Student: The target is a thioesterase domain-containing protein: MRPTPPGPERFPAWTEEKLRIADTDLNGHINNGAIGALFEAGRGELLTEIAGLPQARAVAIALARVEIDYLRELHYPGRVRIGTFVARIGGSSFALQQGLFAGEACHAAALSVMVALDRETRRATAVPPALRAALERLQPP

The starting nanobody, numbered sequentially, is: QLQLVESGGGLVQAGGSMRLSCAASRNLDPFEVGWHRQAPGKQRELVAKITYGGTKYADSVKGRFTISRDNTKNTVYLQMNSLKVEDTAVYYCAAVSRMTYEWYWGQGTQVTVSS

Co-folded model of the target and the binder:
Amino acid sequence: MRPTPPGPERFPAWTEEKLRIADTDLNGHINNGAIGALFEAGRGELLTEIAGLPQARAVAIALARVEIDYLRELHYPGRVRIGTFVARIGGSSFALQQGLFAGEACHAAALSVMVALDRETRRATAVPPALRAALERLQPP
Amino acid sequence: QLQLVESGGGLVQAGGSMRLSCAASRNLDPFEVGWHRQAPGKQRELVAKITYGGTKYADSVKGRFTISRDNTKNTVYLQMNSLKVEDTAVYYCAAVSRMTYEWYWGQGTQVTVSS
């Protein structure tokens, strides 16, 4: 069963992006690859800040899986907002839920699984306490 | 691993211009790149970065600074125009892996803007 896309009020973290004509398909719609890149930008903004914290630098964070629901066609031109929240936190992994919004309408939703990796061995490792604390602050209210 | 080396800093009078360069030890395509700065007694702050949607700038530098990259030279630039005394800081080149969110920093280059 697919989750219902969350409303914009559920997201504590936001990324704004401007749509590009180069990302349109022949029908004038923003193509699916570009939707994926928009979600990546949202994850990147959040995770770059968290991973930049001194106490979180002990690990790398890798994307293990992304699931995307395409809900409404998205048209150039315009701006979108990508909302991101932490859906769950495991021992060595955590999940991010995202919504891609034009105004109040959710055009796509994504669920991403992230894994903490030891920087030297590149193997899965425990989410450090400082990173866990930062992720907990980004769970929905 | 990624190594970043800044150059181009120095002393400049207010209203002047300066271009910083950041040479990378490898191709920057898998990285989000940017410039940060740290003034004496202040926290390091983002100045400019290149993202999926283009360039982003701190409000204090919009219209005066331009970030760019030359992928054939593995180099990131910061063109700084209309410099103010408030722009005095150590400027750091930064790159963040889009795959692993690991941060890489240069050693920094001093920019001093005199009145």

Tutor: All structures and binding outcomes here are computed predictions, not measurements.

Student: What does E32W+Y52R do to the binder?

Tutor: Binder E32 grazes target T48, while binder Y52 contacts target R20, D23, A37 and L38. The pair outperforms the start in silico and is kept. The tryptophan rests on target G44, and the arginine forms salt bridges with target E17 and D23, though near the like-charged R20. Glycine may leave room for a broad ring, but this step cannot separate the mutations.

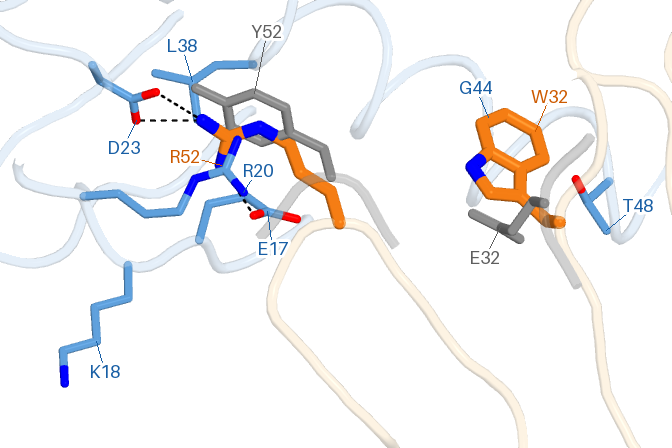
E32W+Y52R near target E17, D23 and G44, with old side chains gray, new ones orange and target residues blue. Here and below, any dashes link polar atoms that lie close in one sampled model; a bond that most other predictions lack is treated as absent in the text.

Student: And V96F+Y101I+W103Q?

Tutor: In CDR3, the valine touches target T48, the tyrosine target L47 and I61, and the tryptophan target T48, A51 and G52. This underperforms badly in silico. No reliable pose emerges, perhaps because two aromatic anchors go at once.

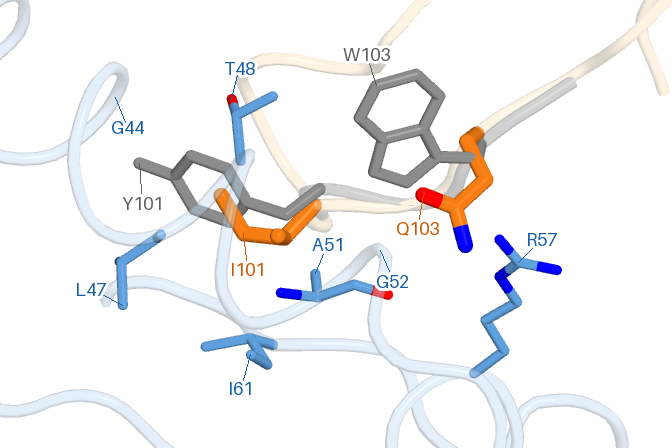
Y101I+W103Q overlaid on the earlier pose, near target L47, T48 and I61.

Student: What about Y101K+E102Y?

Tutor: Binder Y101 lies against target L47 and I61, and binder E102 pairs with target R119 and R122. In silico, the variant falls far below the best design so far. Its placement is uncertain, but lysine probably suits that greasy patch poorly.

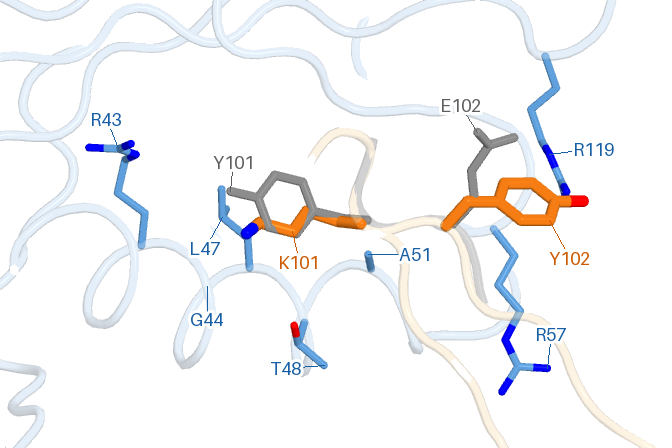
Y101K+E102Y overlaid on the earlier pose, near target L47 and R119.

Student: How does T100P fare?

Tutor: Binder T100 touches target A60 and shares a backbone hydrogen bond with target I61. Proline outperforms it in silico and carries forward. It sits against target A60 and A62, while binder Y101 takes over the backbone bond and gains target G44 and M114. Proline's restricted backbone may hold the loop in a shape that fits this strand.

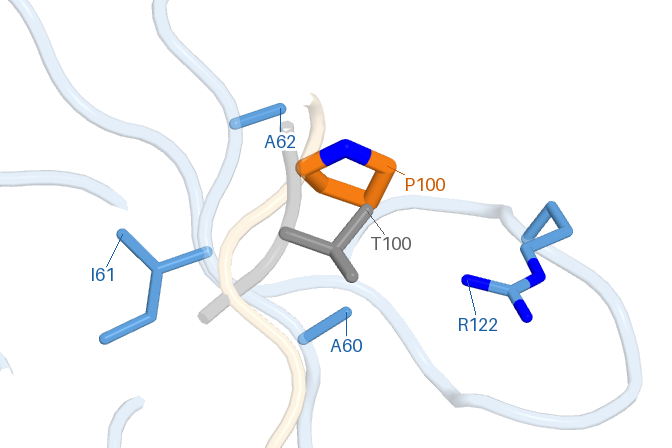
T100P beside target A60, I61 and A62.

Student: And Y101F+W103F?

Tutor: The tyrosine hydrogen-bonds to target E40 and touches G44, L47, I61 and M114; the tryptophan covers target L47, T48, A51, G52 and I61. This step outperforms the best design so far in silico, so both mutations stay. Binder F101 loses the E40 bond but adds target R43, and binder F103 reaches target I50 and A56. Framework residues H36 and R44 also meet target G52. Plain phenyl rings may together settle better into this largely nonpolar surface.

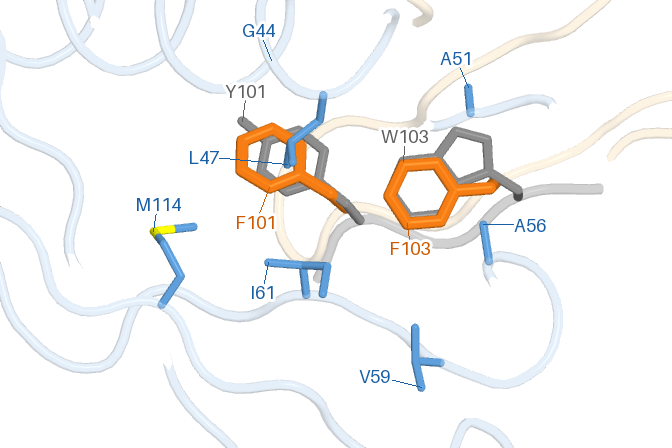
Y101F+W103F among target L47, A56, I61 and M114.

Student: What happens with W32E?

Tutor: Binder W32 covers target A41, G44 and T48. Restoring glutamate underperforms heavily in silico. It finds no stable partner, the pose moves, and the framework loses target G52 and P54. A charged side chain apparently cannot replace the ring against this helix.

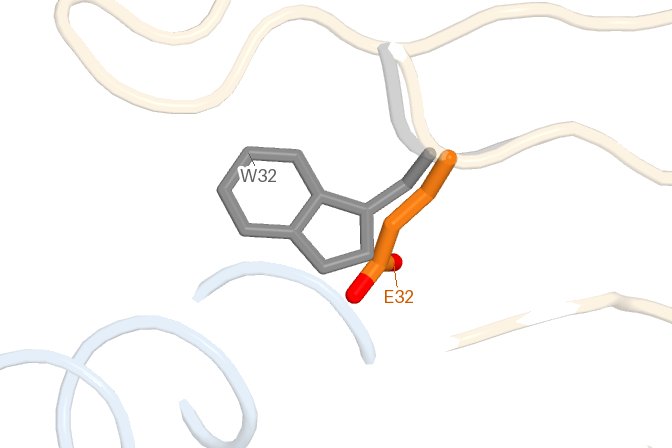
W32E, with the earlier binder overlaid on the new pose.

Student: And T51D+R98Y+F101L?

Tutor: Binder T51 touches target E45, binder R98 brushes target E40, and binder F101 fills the site around target L47 and M114. The trio underperforms by a wide margin in silico, with no dependable pose. Aspartate may repel target E45, and leucine may fill the ring's site less well.

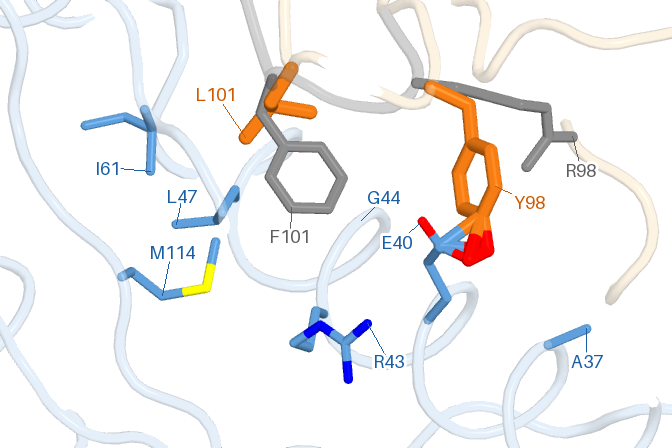
R98Y+F101L near target E40, L47 and M114.

Student: What comes of W32H+G53I?

Tutor: The tryptophan spans target A41, G44 and T48; the glycine hardly reaches target E16. In silico, this underperforms severely. Histidine keeps target G44 and T48 but loses A41, while isoleucine meets target E16, E17 and K18. The smaller ring may cost more than those contacts repay, though replacing glycine could also strain CDR2.

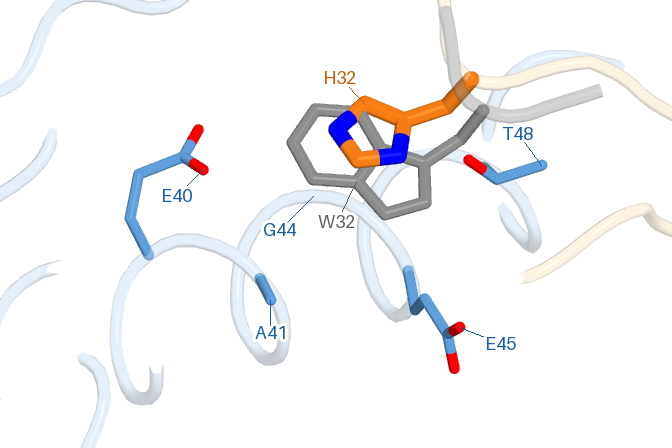
W32H beside target A41, G44 and T48.

Student: How about W32V+R52V+P100L?

Tutor: The tryptophan lies over target G44, the arginine pairs with target E17, and the proline touches target A62. The combination underperforms greatly in silico. Without a trustworthy pose, lost ring packing and a looser CDR3 are only plausible explanations.

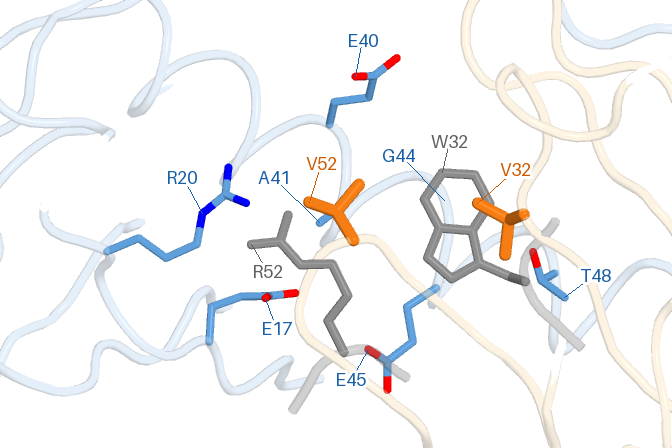
W32V+R52V near target E17, A41 and G44.

Student: And E102Y+F103L?

Tutor: Binder E102 bridges to target R119 and R122, and binder F103 nestles among target L47, I50, A51, A56 and I61. The result is roughly level in silico, and neither mutation is kept. The pose shifts, leaving leucine on target T48, while tyrosine contacts target R57, V59, A60 and R119. Its gains may offset the lost phenyl packing.

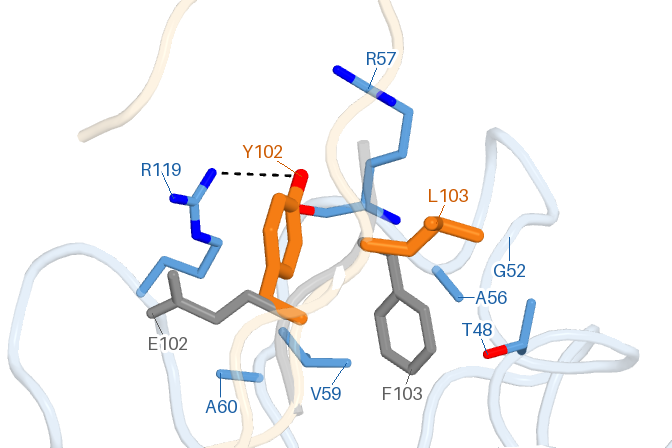
E102Y+F103L near target T48, R57 and R119.

Student: What does G53N+E102W give?

Tutor: The glycine skims target E16, and the glutamate pairs with target R119 and R122. This underperforms sharply in silico. Asparagine hydrogen-bonds to target E17 and K18, and tryptophan lies against both arginines without balancing their charge. The lost salt bridges or an accompanying shift in pose could be responsible.

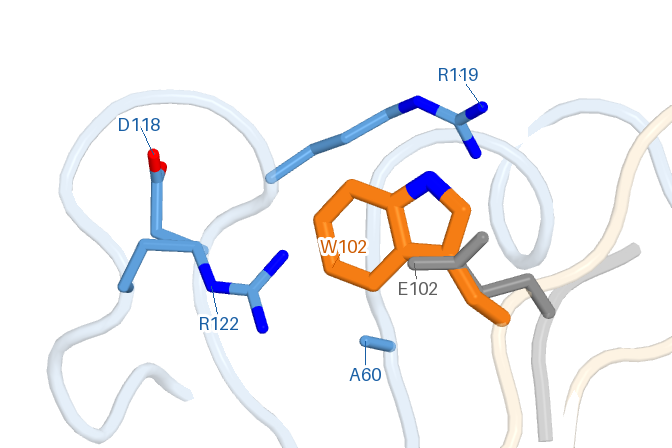
E102W beside target A60, R119 and R122.

Student: And V96H?

Tutor: Binder V96 rests against target T48. Histidine underperforms it in silico. It hydrogen-bonds to that threonine, but binder W32 loses its contact there and the framework leaves target G52. The larger, polar ring seems to disturb neighboring packing.

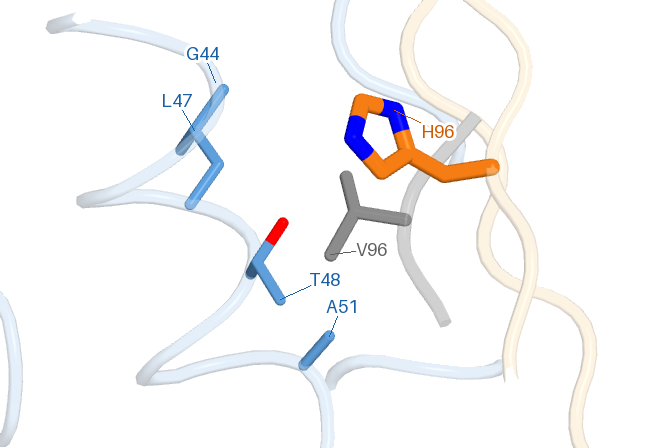
V96H beside target L47 and T48.

Student: How does F101W do?

Tutor: Binder F101 contacts target R43, G44, L47, I61 and M114. In silico, the mutation underperforms. Tryptophan keeps those partners, yet binder W32 loses target T48 and binder H36 loses target G52, suggesting that the extra bulk nudges the rest of the binder away.

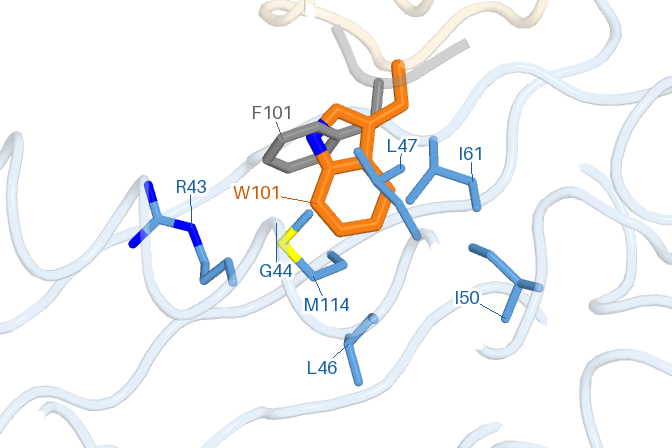
F101W among target R43, L47, I61 and M114.

Student: And F101V?

Tutor: The same ring is replaced, with its reach from target R43 to M114. Valine underperforms it drastically in silico. The backbone bond and packing with target L47 and I61 survive, but target R43, G44 and M114 are lost, so the site is probably underfilled.

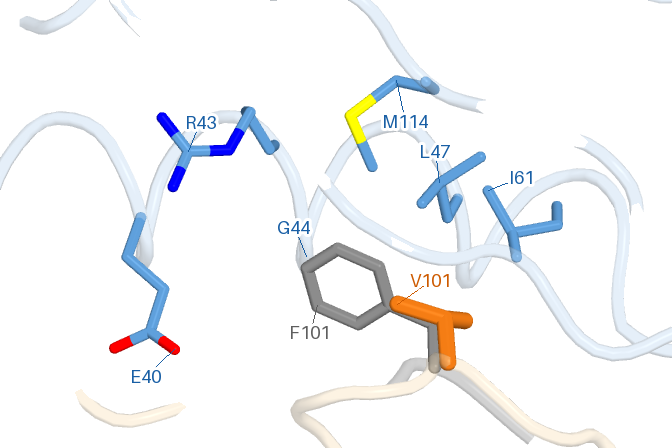
F101V among target G44, L47, I61 and M114.

Student: What about P100V?

Tutor: Binder P100 leans on target A62. The variant strongly underperforms in silico. Valine only brushes the strand, and contacts with target T48 and G52 disappear elsewhere. As with threonine, the loop may lack proline's shaping effect.

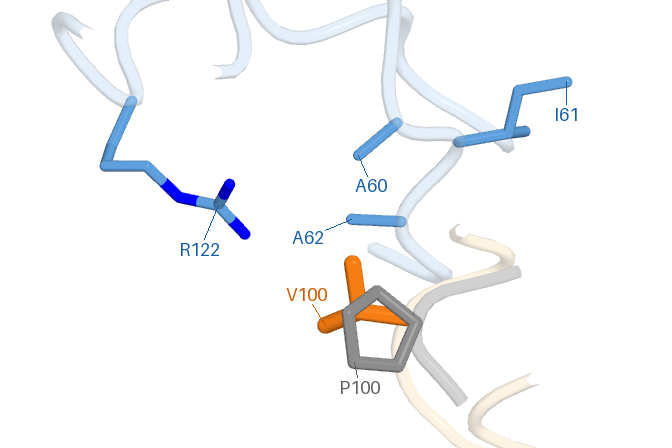
P100V near target A60, A62 and R122.

Student: And R52S?

Tutor: Binder R52 pairs with target E17 but sits near positive target R20. This step about ties in silico and is not adopted. Serine hydrogen-bonds to target E17, so the salt bridge seems dispensable, perhaps because the repulsion goes with it.

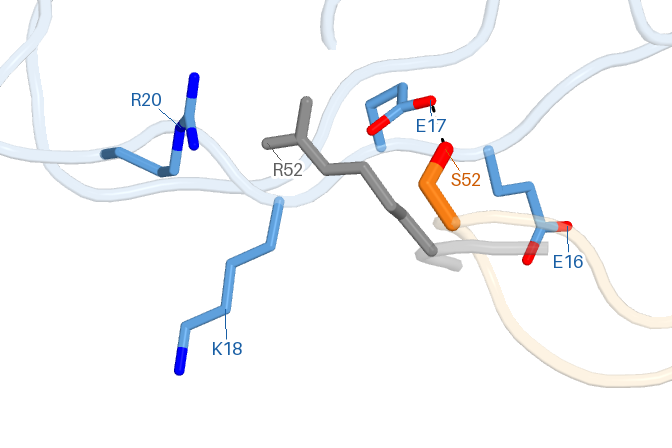
R52S near target E17 and R20.

Student: What follows from R52K+E102T+Y104D?

Tutor: The arginine pairs with target E17, the glutamate with target R119 and R122, and the tyrosine just reaches target R119. Together, the mutations outperform the best design so far in silico and are retained. Lysine has no lasting contact, threonine stays against target A60 and R119, and aspartate forms a salt bridge with R119. Relocating the negative charge may help, though no mutation is isolated.

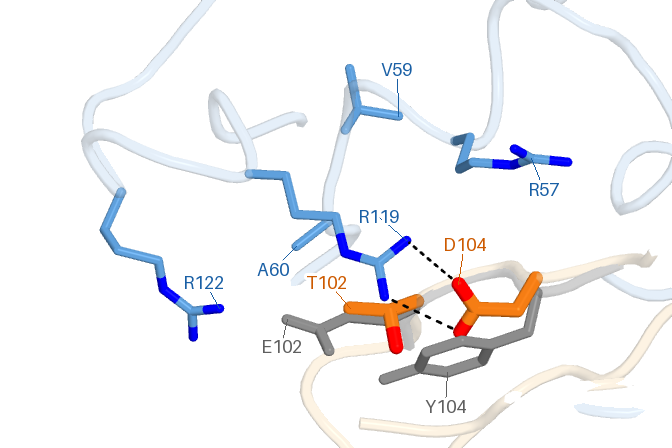
E102T+Y104D near target A60, R119 and R122.

Student: And K56M+A94E+T102D?

Tutor: The lysine bonds to the backbone of target W14 and pairs with target E45, the alanine touches target A51, and the threonine meets target A60 and R119. This underperforms markedly in silico, yielding no credible pose. Crowding a glutamate against target A51 or removing the lysine's salt bridge could explain the large drop.

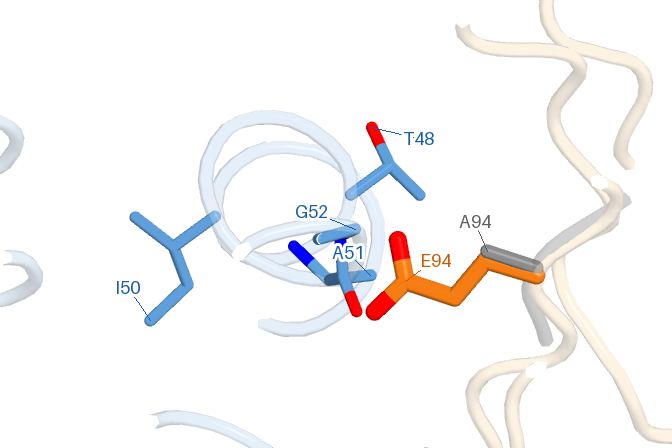
A94E overlaid on the earlier pose, near target T48, A51 and G52.

Student: Which design is best overall?

Tutor: The one carrying E32W+Y52K+T100P+Y101F+E102T+W103F+Y104D, which far outperforms the start in silico and has a confidently predicted interface: QLQLVESGGGLVQAGGSMRLSCAASRNLDPFWVGWHRQAPGKQRELVAKITKGGTKYADSVKGRFTISRDNTKNTVYLQMNSLKVEDTAVYYCAAVSRMPFTFDWGQGTQVTVSS

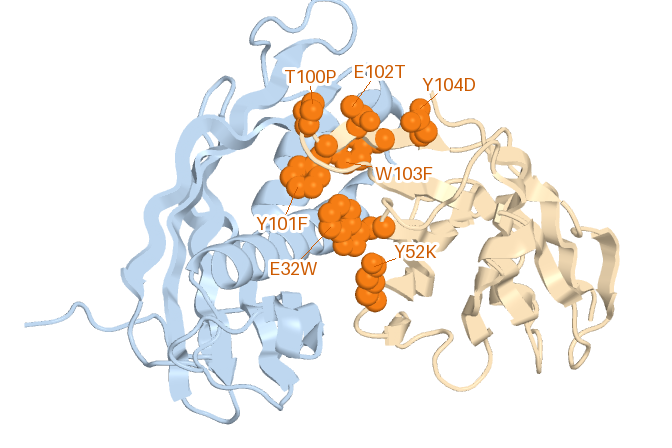
The final complex, with the target pale blue, the binder pale orange and side chains differing from the start as orange spheres.

Student: What does this target want from a binder?

Tutor: The predictions favor well-sized nonpolar side chains against the target helix around G44 and L47 and the strand around I61. On the binder, that means tryptophan at 32, proline at 100, valine rather than histidine at 96, and phenylalanine at 101, with its backbone bonded to target I61. Phenylalanine at 103 extends this patch, though it is never changed alone.

Around that core, the favored design matches charges: binder D104 meets target R119, and binder K49 and K56 meet target E45. Binder position 52 appears tolerant. The predictions argue against glutamate at 32, valine at 100, and either shrinking or enlarging the ring at 101, and extra contacts at the edge appear a poor trade for disturbed packing in the core.